# Reading a minibinder's interface with a prolyl isomerase

An arginine stands beside a hydrophobic pocket on the target, a bacterial peptidyl-prolyl cis-trans isomerase. Enzymes of this class speed rotation about the peptide bond preceding proline. None of the binders described here was made or assayed, so all structures and binding effects are predictions.

Target sequence: MVTIEMENGSMIKIELYPAIAPQTVKNFVSLVSQGFYDGLIFHRVIPGFMIQGGDPNGTGMGGSKQTIPGEFSGNGFNNDLKHDRGIISMARTSAPNSASSQFFIVVKAASHLDGQYAAFGKVIEGMGEVDRIVSVPKGRGDKPLEDQKMGKVTIKP

Starting binder: GFEFDENDTPDIRKQKEKIYEKFKELKEKADEFEEDPGDEEVLDEIYDILDEIYKLIRKLFKDHPEVKLSSILRGMEKIGVDLIHFPLIQ

Co-folded model of the target and the binder:
């Protein structure tokens, strides 16, 4: 279980599904264990859709150095997890094998993403905080006007 | 040329063409930003282009709900927009 403690003290708890997306979960757990996500922001928020974060540069163009294979059916990998509310999934460029550290949490079911993004877990507590983050005032590029910062991201067995 | 599907109607092709022209602009600005990552003006331009892309994509899916996201992702990949991470909005 991964816990995102926001800078304001609110917590988002996420269950991971290694049997569904093994390389994705392995990579995410590794980054969490290294403290990679500590201090990073949700740089893109879209009401009725999702919140996106995990870029150390906070621009949408950065990430960790190592990419992972795209674990979704459009890339030939059997992953049947639907992008329902609360699902965590990997952001990527248009290249199927380009995900590294950026992820998003689905606020409202987004079936157009099914088979095209590697869903790998689900929020089990704290969707109220996700709903708050997605509704904050935002500027160009859907970036929150005030940083929505992950203070500390931890993992428990 | 731009990436189209065999069954795209003329209107789908027209709307995709507008989106793909913006992907080309996005690629040029993203490449500029990579060369000078401290350039806040270029970053603002990237975000303005992204905002316009999202509007065009939303309109395409609203007008033609049969269009698949994979079609847009293939077109983006062919143009070479490879720096920006997202899921695309519908």
């Amino acid at each position: 279980m991964v816990t995102i403690e926001m800078e304001n003290g609110s917590m988002i708890k996420i269950e991971l599904y290694p049997a569904i997306a093994p390389q994705t979960v392995k990579n995410f757990v590794s980054l969490v264990s290294q403290g990679f996500y500590d201090g990073l922001i949700f740089h893109r928020v879209i009401p009725g859709f999702m919140i996106q974060g995990g870029d150390p540069n906070g621009t949408g163009m950065g990430g960790s150095k190592q990419t992972i294979p795209g674990e979704f059916s459009g890339n030939g990998f059997n992953n049947d997890l639907k992008h329902d509310r609360g699902i965590i999934s990997m952001a990527r460029t248009s290249a199927p094998n380009s995900a590294s550290s950026q992820f998003f949490i689905v606020v409202k079911a987004a079936s157009h993403l099914d088979g095209q993004y590697a869903a790998f877990g689900k929020v089990i507590e704290g969707m109220g905080e996700v709903d708050r983050i997605v509704s904050v005032p935002k500027g160009r590029g859907d970036k929150p006007l005030e940083d929505q910062k992950m203070g500390k991201v931890t993992i428990k067995p | 040329g731009f990436e189209f599907d065999e069954n795209d109607t003329p209107d789908i092709r027209k709307q995709k063409e507008k989106i793909y022209e913006k992907f080309k602009e996005l690629k040029e600005k993203a490449d500029e930003f990579e060369e000078d990552p401290g350039d806040e003006e270029v970053l603002d331009e990237i975000y303005d282009i992204l905002d316009e892309i999202y509007k065009l994509i939303r309109k395409l899916f609203k007008d033609h709900p049969e269009v698949k996201l994979s079609s847009i992702l293939r077109g983006m990949e062919k143009i070479g927009v490879d720096l920006i991470h997202f899921p695309l909005i519908q």

The 90-residue binder laid its C-terminal loop across the site, with its P87 in the pocket next to that arginine, target R44. Its three helices met the surrounding surface. Each step mutated the parent sequence, meaning the best design up to that point.

## 1. S70N and L73S

The takeaway for S70N with L73S was that predicted binding deteriorated sharply. In helix 3, S70 had grazed target Q116, and L73 had brushed target R92, S94, Q116 and Y117. Neither replacement kept a steady contact, and binder E77 lost its backbone hydrogen bond to target S94. Removing leucine's bulk may have unsettled the helix, though the two effects could not be separated.

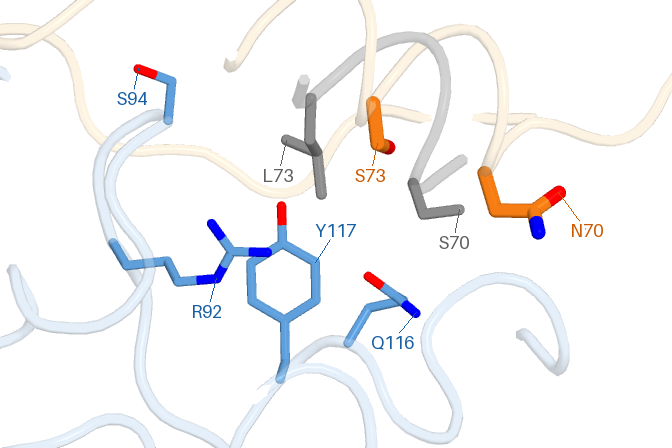
L73S and S70N near target R92, S94, Q116 and Y117, with old side chains gray, new ones orange and target residues blue. Each close-up shows one of several predicted models, with close polar atoms joined by dashes; the text counts only contacts that most of the models share.

## 2. L73F

The modeled complex suggested that L73F loosened binding relative to the parent sequence. Phenylalanine pressed against target R92, S94 and Y117, where leucine had only rested lightly, but binder E77 lost both its hydrogen bond and its packing with target S94. Smaller and larger replacements had now each accompanied loss of that bond, suggesting that leucine's size helped seat helix 3.

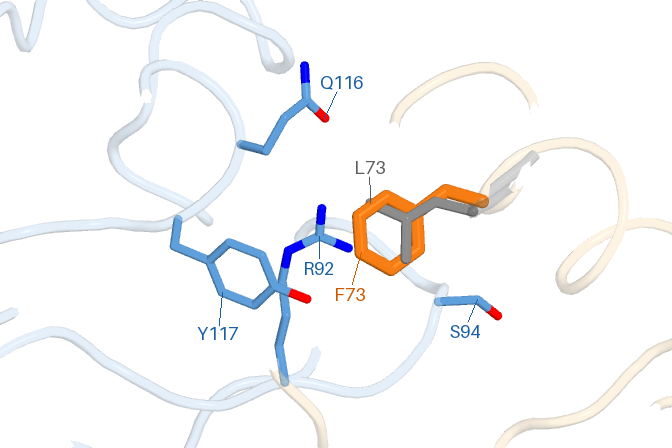
L73F beside target R92, S94, Q116 and Y117.

## 3. F33L

F33L modified helix 1, and predicted affinity fell. Both side chains lay against target M61, so the contacts alone did not explain the drop. An aromatic ring may cover methionine better, or better support the binder's own fold.

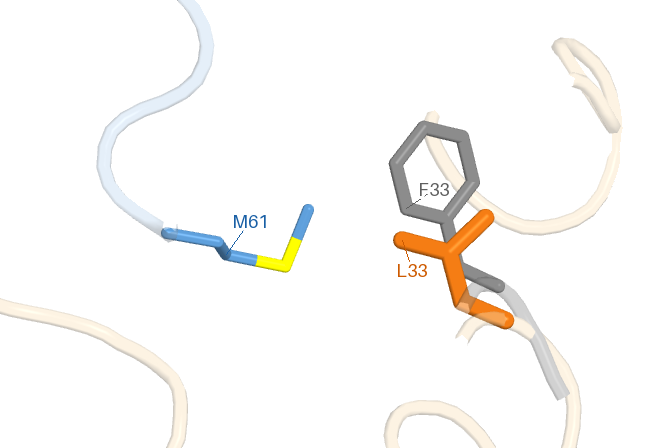
F33L next to target M61.

## 4. F33Y and I84V

For F33Y with I84V, computed binding held steady. Both positions still met target M61, consistent with tolerance for another aromatic at 33 and a smaller branched residue in the loop at 84. Binder E77 gained contact with target A95, while M76 and V81 lost their interactions with target S94. The parent sequence was kept.

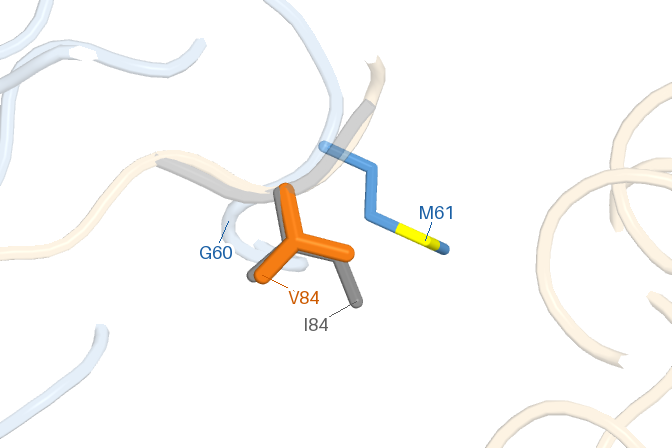
I84V with target G60 and M61.

## 5. L69E and P87N

Modeling indicated that L69E with P87N greatly weakened binding. In helix 3, position 69 traded hydrophobic contact with target H112 and L113 for packing and a hydrogen bond with target Y117. In the pocket, N87 hydrogen-bonded to target R44 and still met F104 and Y117, but gave up proline's contacts with F49, M50 and L113. Binder E77 also lost its bond to target S94. Polar groups probably suited these greasy surfaces poorly, although neither mutation was tried alone.

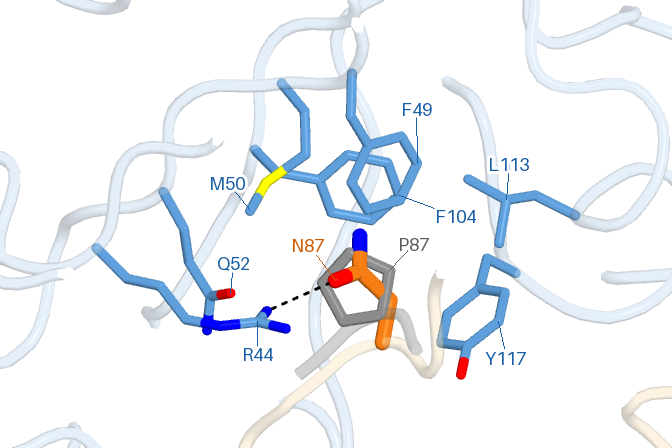
P87N among target R44, F49, M50, Q52, F104, L113 and Y117.

## 6. L69V

With L69V, expected affinity stayed about level. The shorter valine kept contact with target H112 but no longer reached L113, so that reach appeared dispensable. Leucine remained in the parent sequence.

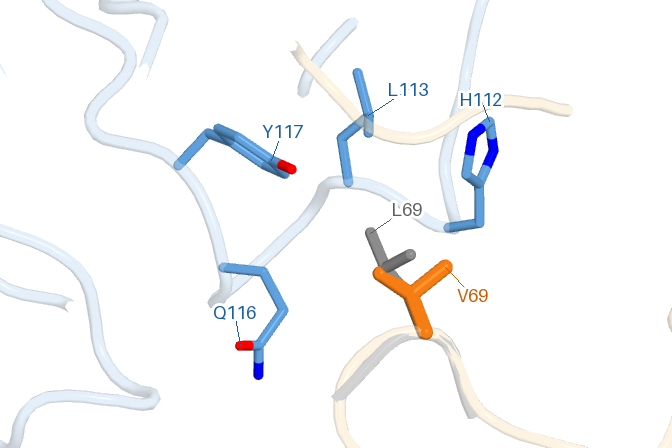
L69V near target H112, L113, Q116 and Y117.

## 7. E77R

The verdict on E77R was that predicted binding improved. Glutamate in helix 3 had contacted only target S94. Arginine preserved that packing and the backbone hydrogen bond while extending across target A95 and P96. No salt bridge appeared, so the gain plausibly came from covering more of this target loop. E77R joined the parent sequence.

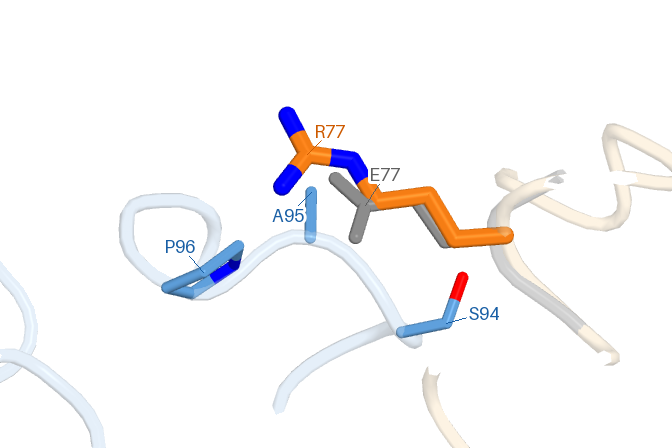
E77R alongside target S94, A95 and P96.

## 8. M76Y

The model suggested that M76Y loosened binding severely. Tyrosine touched target S94, as methionine had, but neighboring binder R77 lost its backbone hydrogen bond to that serine. The rigid ring may have shifted helix 3 where a flexible methionine could adapt.

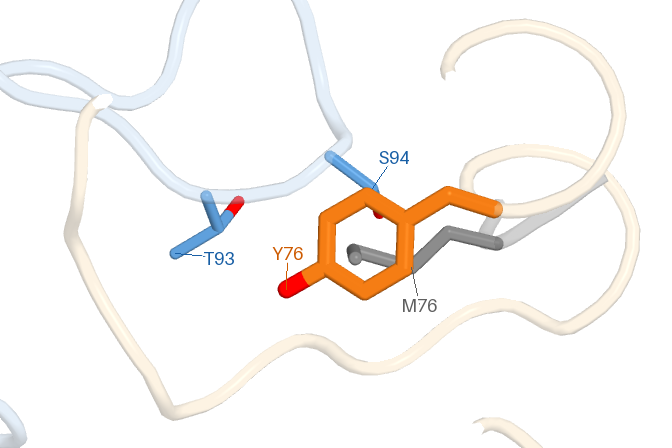
M76Y beside target T93 and S94.

## 9. S70E

S70E lengthened a helix 3 side chain, and computed affinity was essentially unchanged. Glutamate settled against target Q116, which serine had only skimmed. The fuller contact brought no evident benefit, and serine was retained.

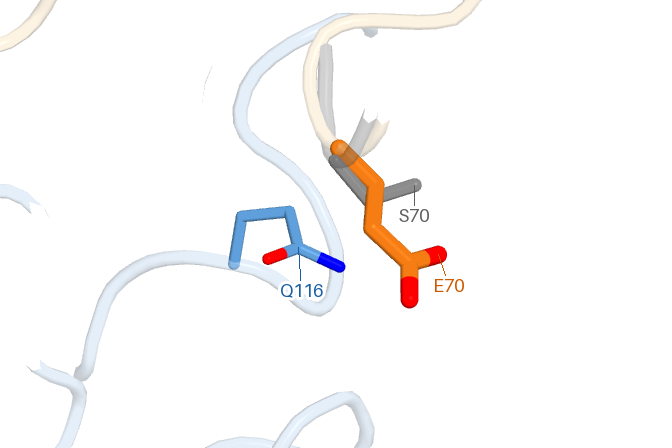
S70E next to target Q116.

## 10. L50E and L83K

The outcome of L50E with L83K was stronger predicted binding. In helix 2, E50 lightly touched target G141, whereas leucine had made no steady contact. In the loop, K83 brushed target G60, M61 and T93, much as leucine had. Elsewhere, binder L73 settled against target Q116, and binder Y47 lost its hydrogen bond to the backbone of target T59. These shifts did not clearly explain the gain, and neither mutation could be credited alone. Both were carried forward.

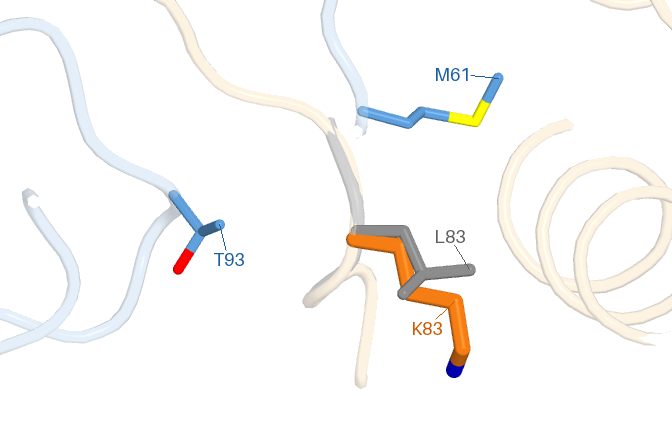
L83K near target M61 and T93.

## 11. D51E

In the modeled complex, D51E left binding much as it was. Aspartate in helix 2 had hydrogen-bonded to the backbone of target G141 while sitting near the like-charged target D142. Glutamate made no steady contact, and binder Y54 lost its packing against target R44. Relief of repulsion may have offset those losses. The parent sequence kept D51.

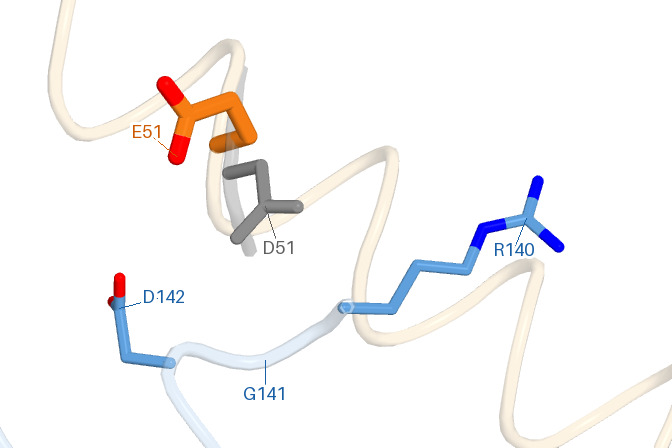
D51E with target R140, G141 and D142.

## 12. L43Y and P87V

L43Y and P87V were introduced together, and predicted affinity dropped steeply. Y43 in helix 2 met target T59, as leucine had. V87 kept the backbone bond to target R44 and most pocket contacts, gaining A91 but losing Y117. Binder D51 lost its bond to target G141, and M76 and V81 let go of target S94. Proline's ring may fix a loop shape that neither valine nor asparagine maintains, though L43Y could also have contributed.

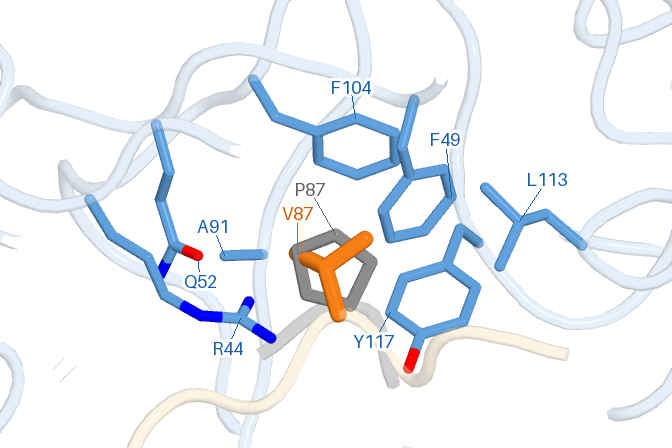
P87V among target R44, F49, Q52, A91, F104, L113 and Y117.

## 13. I89P

For I89P, the prediction was that binding improved. By this stage, I89 in the terminal loop only grazed target R44, F49 and H112. Proline sat firmly against F49. Pyrrolidine rings pair well with aromatic faces, and proline may also have stiffened the tail in its bound shape. I89P entered the parent sequence.

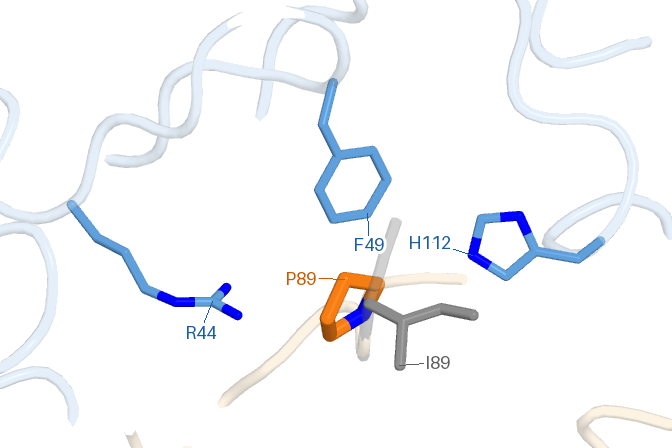
I89P near target R44, F49 and H112.

## 14. Q90R

The model suggested that Q90R made little difference to binding. Glutamine and arginine both leaned on target H112, and the added charge at the binder's last residue found no new partner. Q90 stayed.

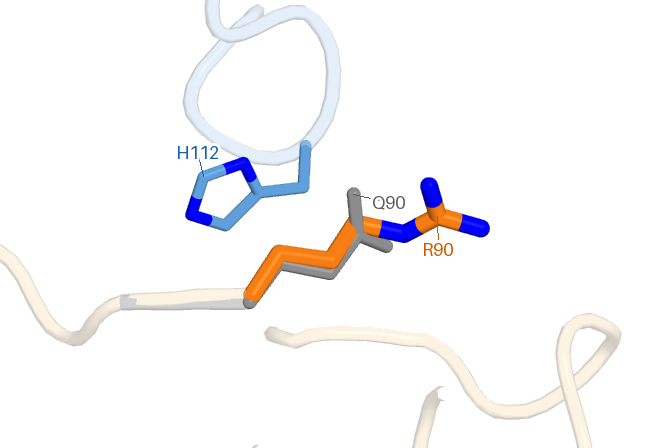
Q90R beside target H112.

## 15. R77K

When R77K was applied, expected affinity held about steady. Lysine only skimmed target S94 and P96, giving up arginine's contact with A95 and the backbone hydrogen bond. The contacts did not explain this tolerance, which cautioned against treating that bond as essential or crediting coverage alone for step 7. Positive charge, shared by both residues, may have mattered. R77 was retained.

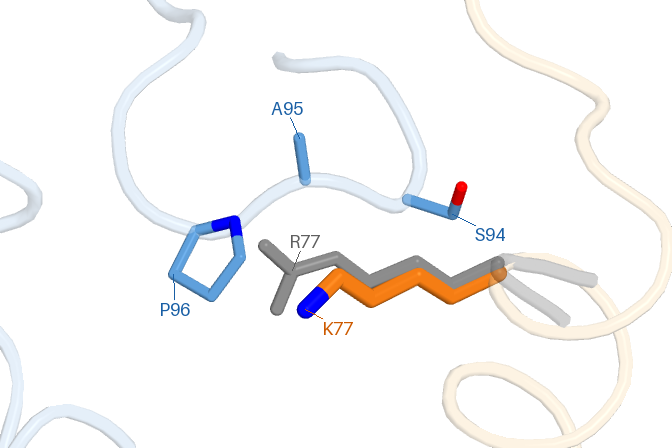
R77K alongside target S94, A95 and P96.

## The final design

The best design combined L50E, E77R, L83K and I89P. It was predicted to bind far better than the starting binder, with a confidently modeled interface.

Final binder: GFEFDENDTPDIRKQKEKIYEKFKELKEKADEFEEDPGDEEVLDEIYDIEDEIYKLIRKLFKDHPEVKLSSILRGMRKIGVDKIHFPLPQ

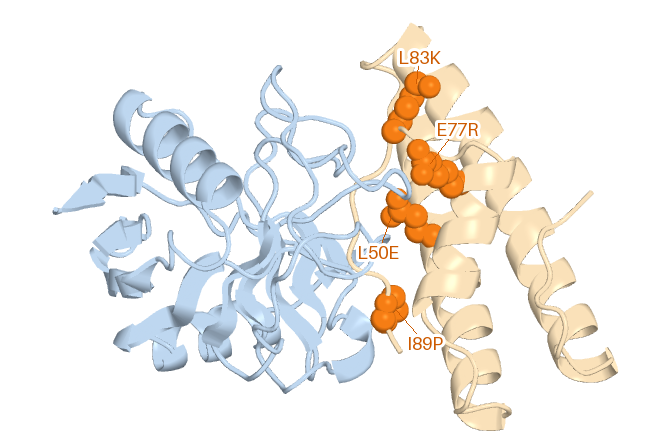
The whole final complex, with the target pale blue, the binder pale orange and side chains that differ from the start as orange spheres.

## What this target wants

The predictions favored a loop that placed binder P87 in the pocket of target F49, M50, F104, L113 and Y117, with a second proline at 89 against target F49. The backbone of binder residues 85 to 88 hydrogen-bonded to target Q52, G60, R92, R44 and H112. Binder D44 and D48 formed salt bridges with target R140, although neither was varied.

Around that core, the models favored an aromatic at binder position 33 against target M61, leucine or valine at 69, leucine at 73, methionine at 76 and a long basic side chain at 77. They also favored E50 and K83 as a pair. Positions 51, 70 and 90 tolerated the individual substitutions tried.

The predictions argued against aromatic bulk at 73 or 76, near target S94, and against leucine at 33. They also disfavored replacing P87 or shrinking L73, though those changes were only seen alongside other mutations. Added contact was no guarantee of better predicted binding, particularly when neighboring interactions were lost.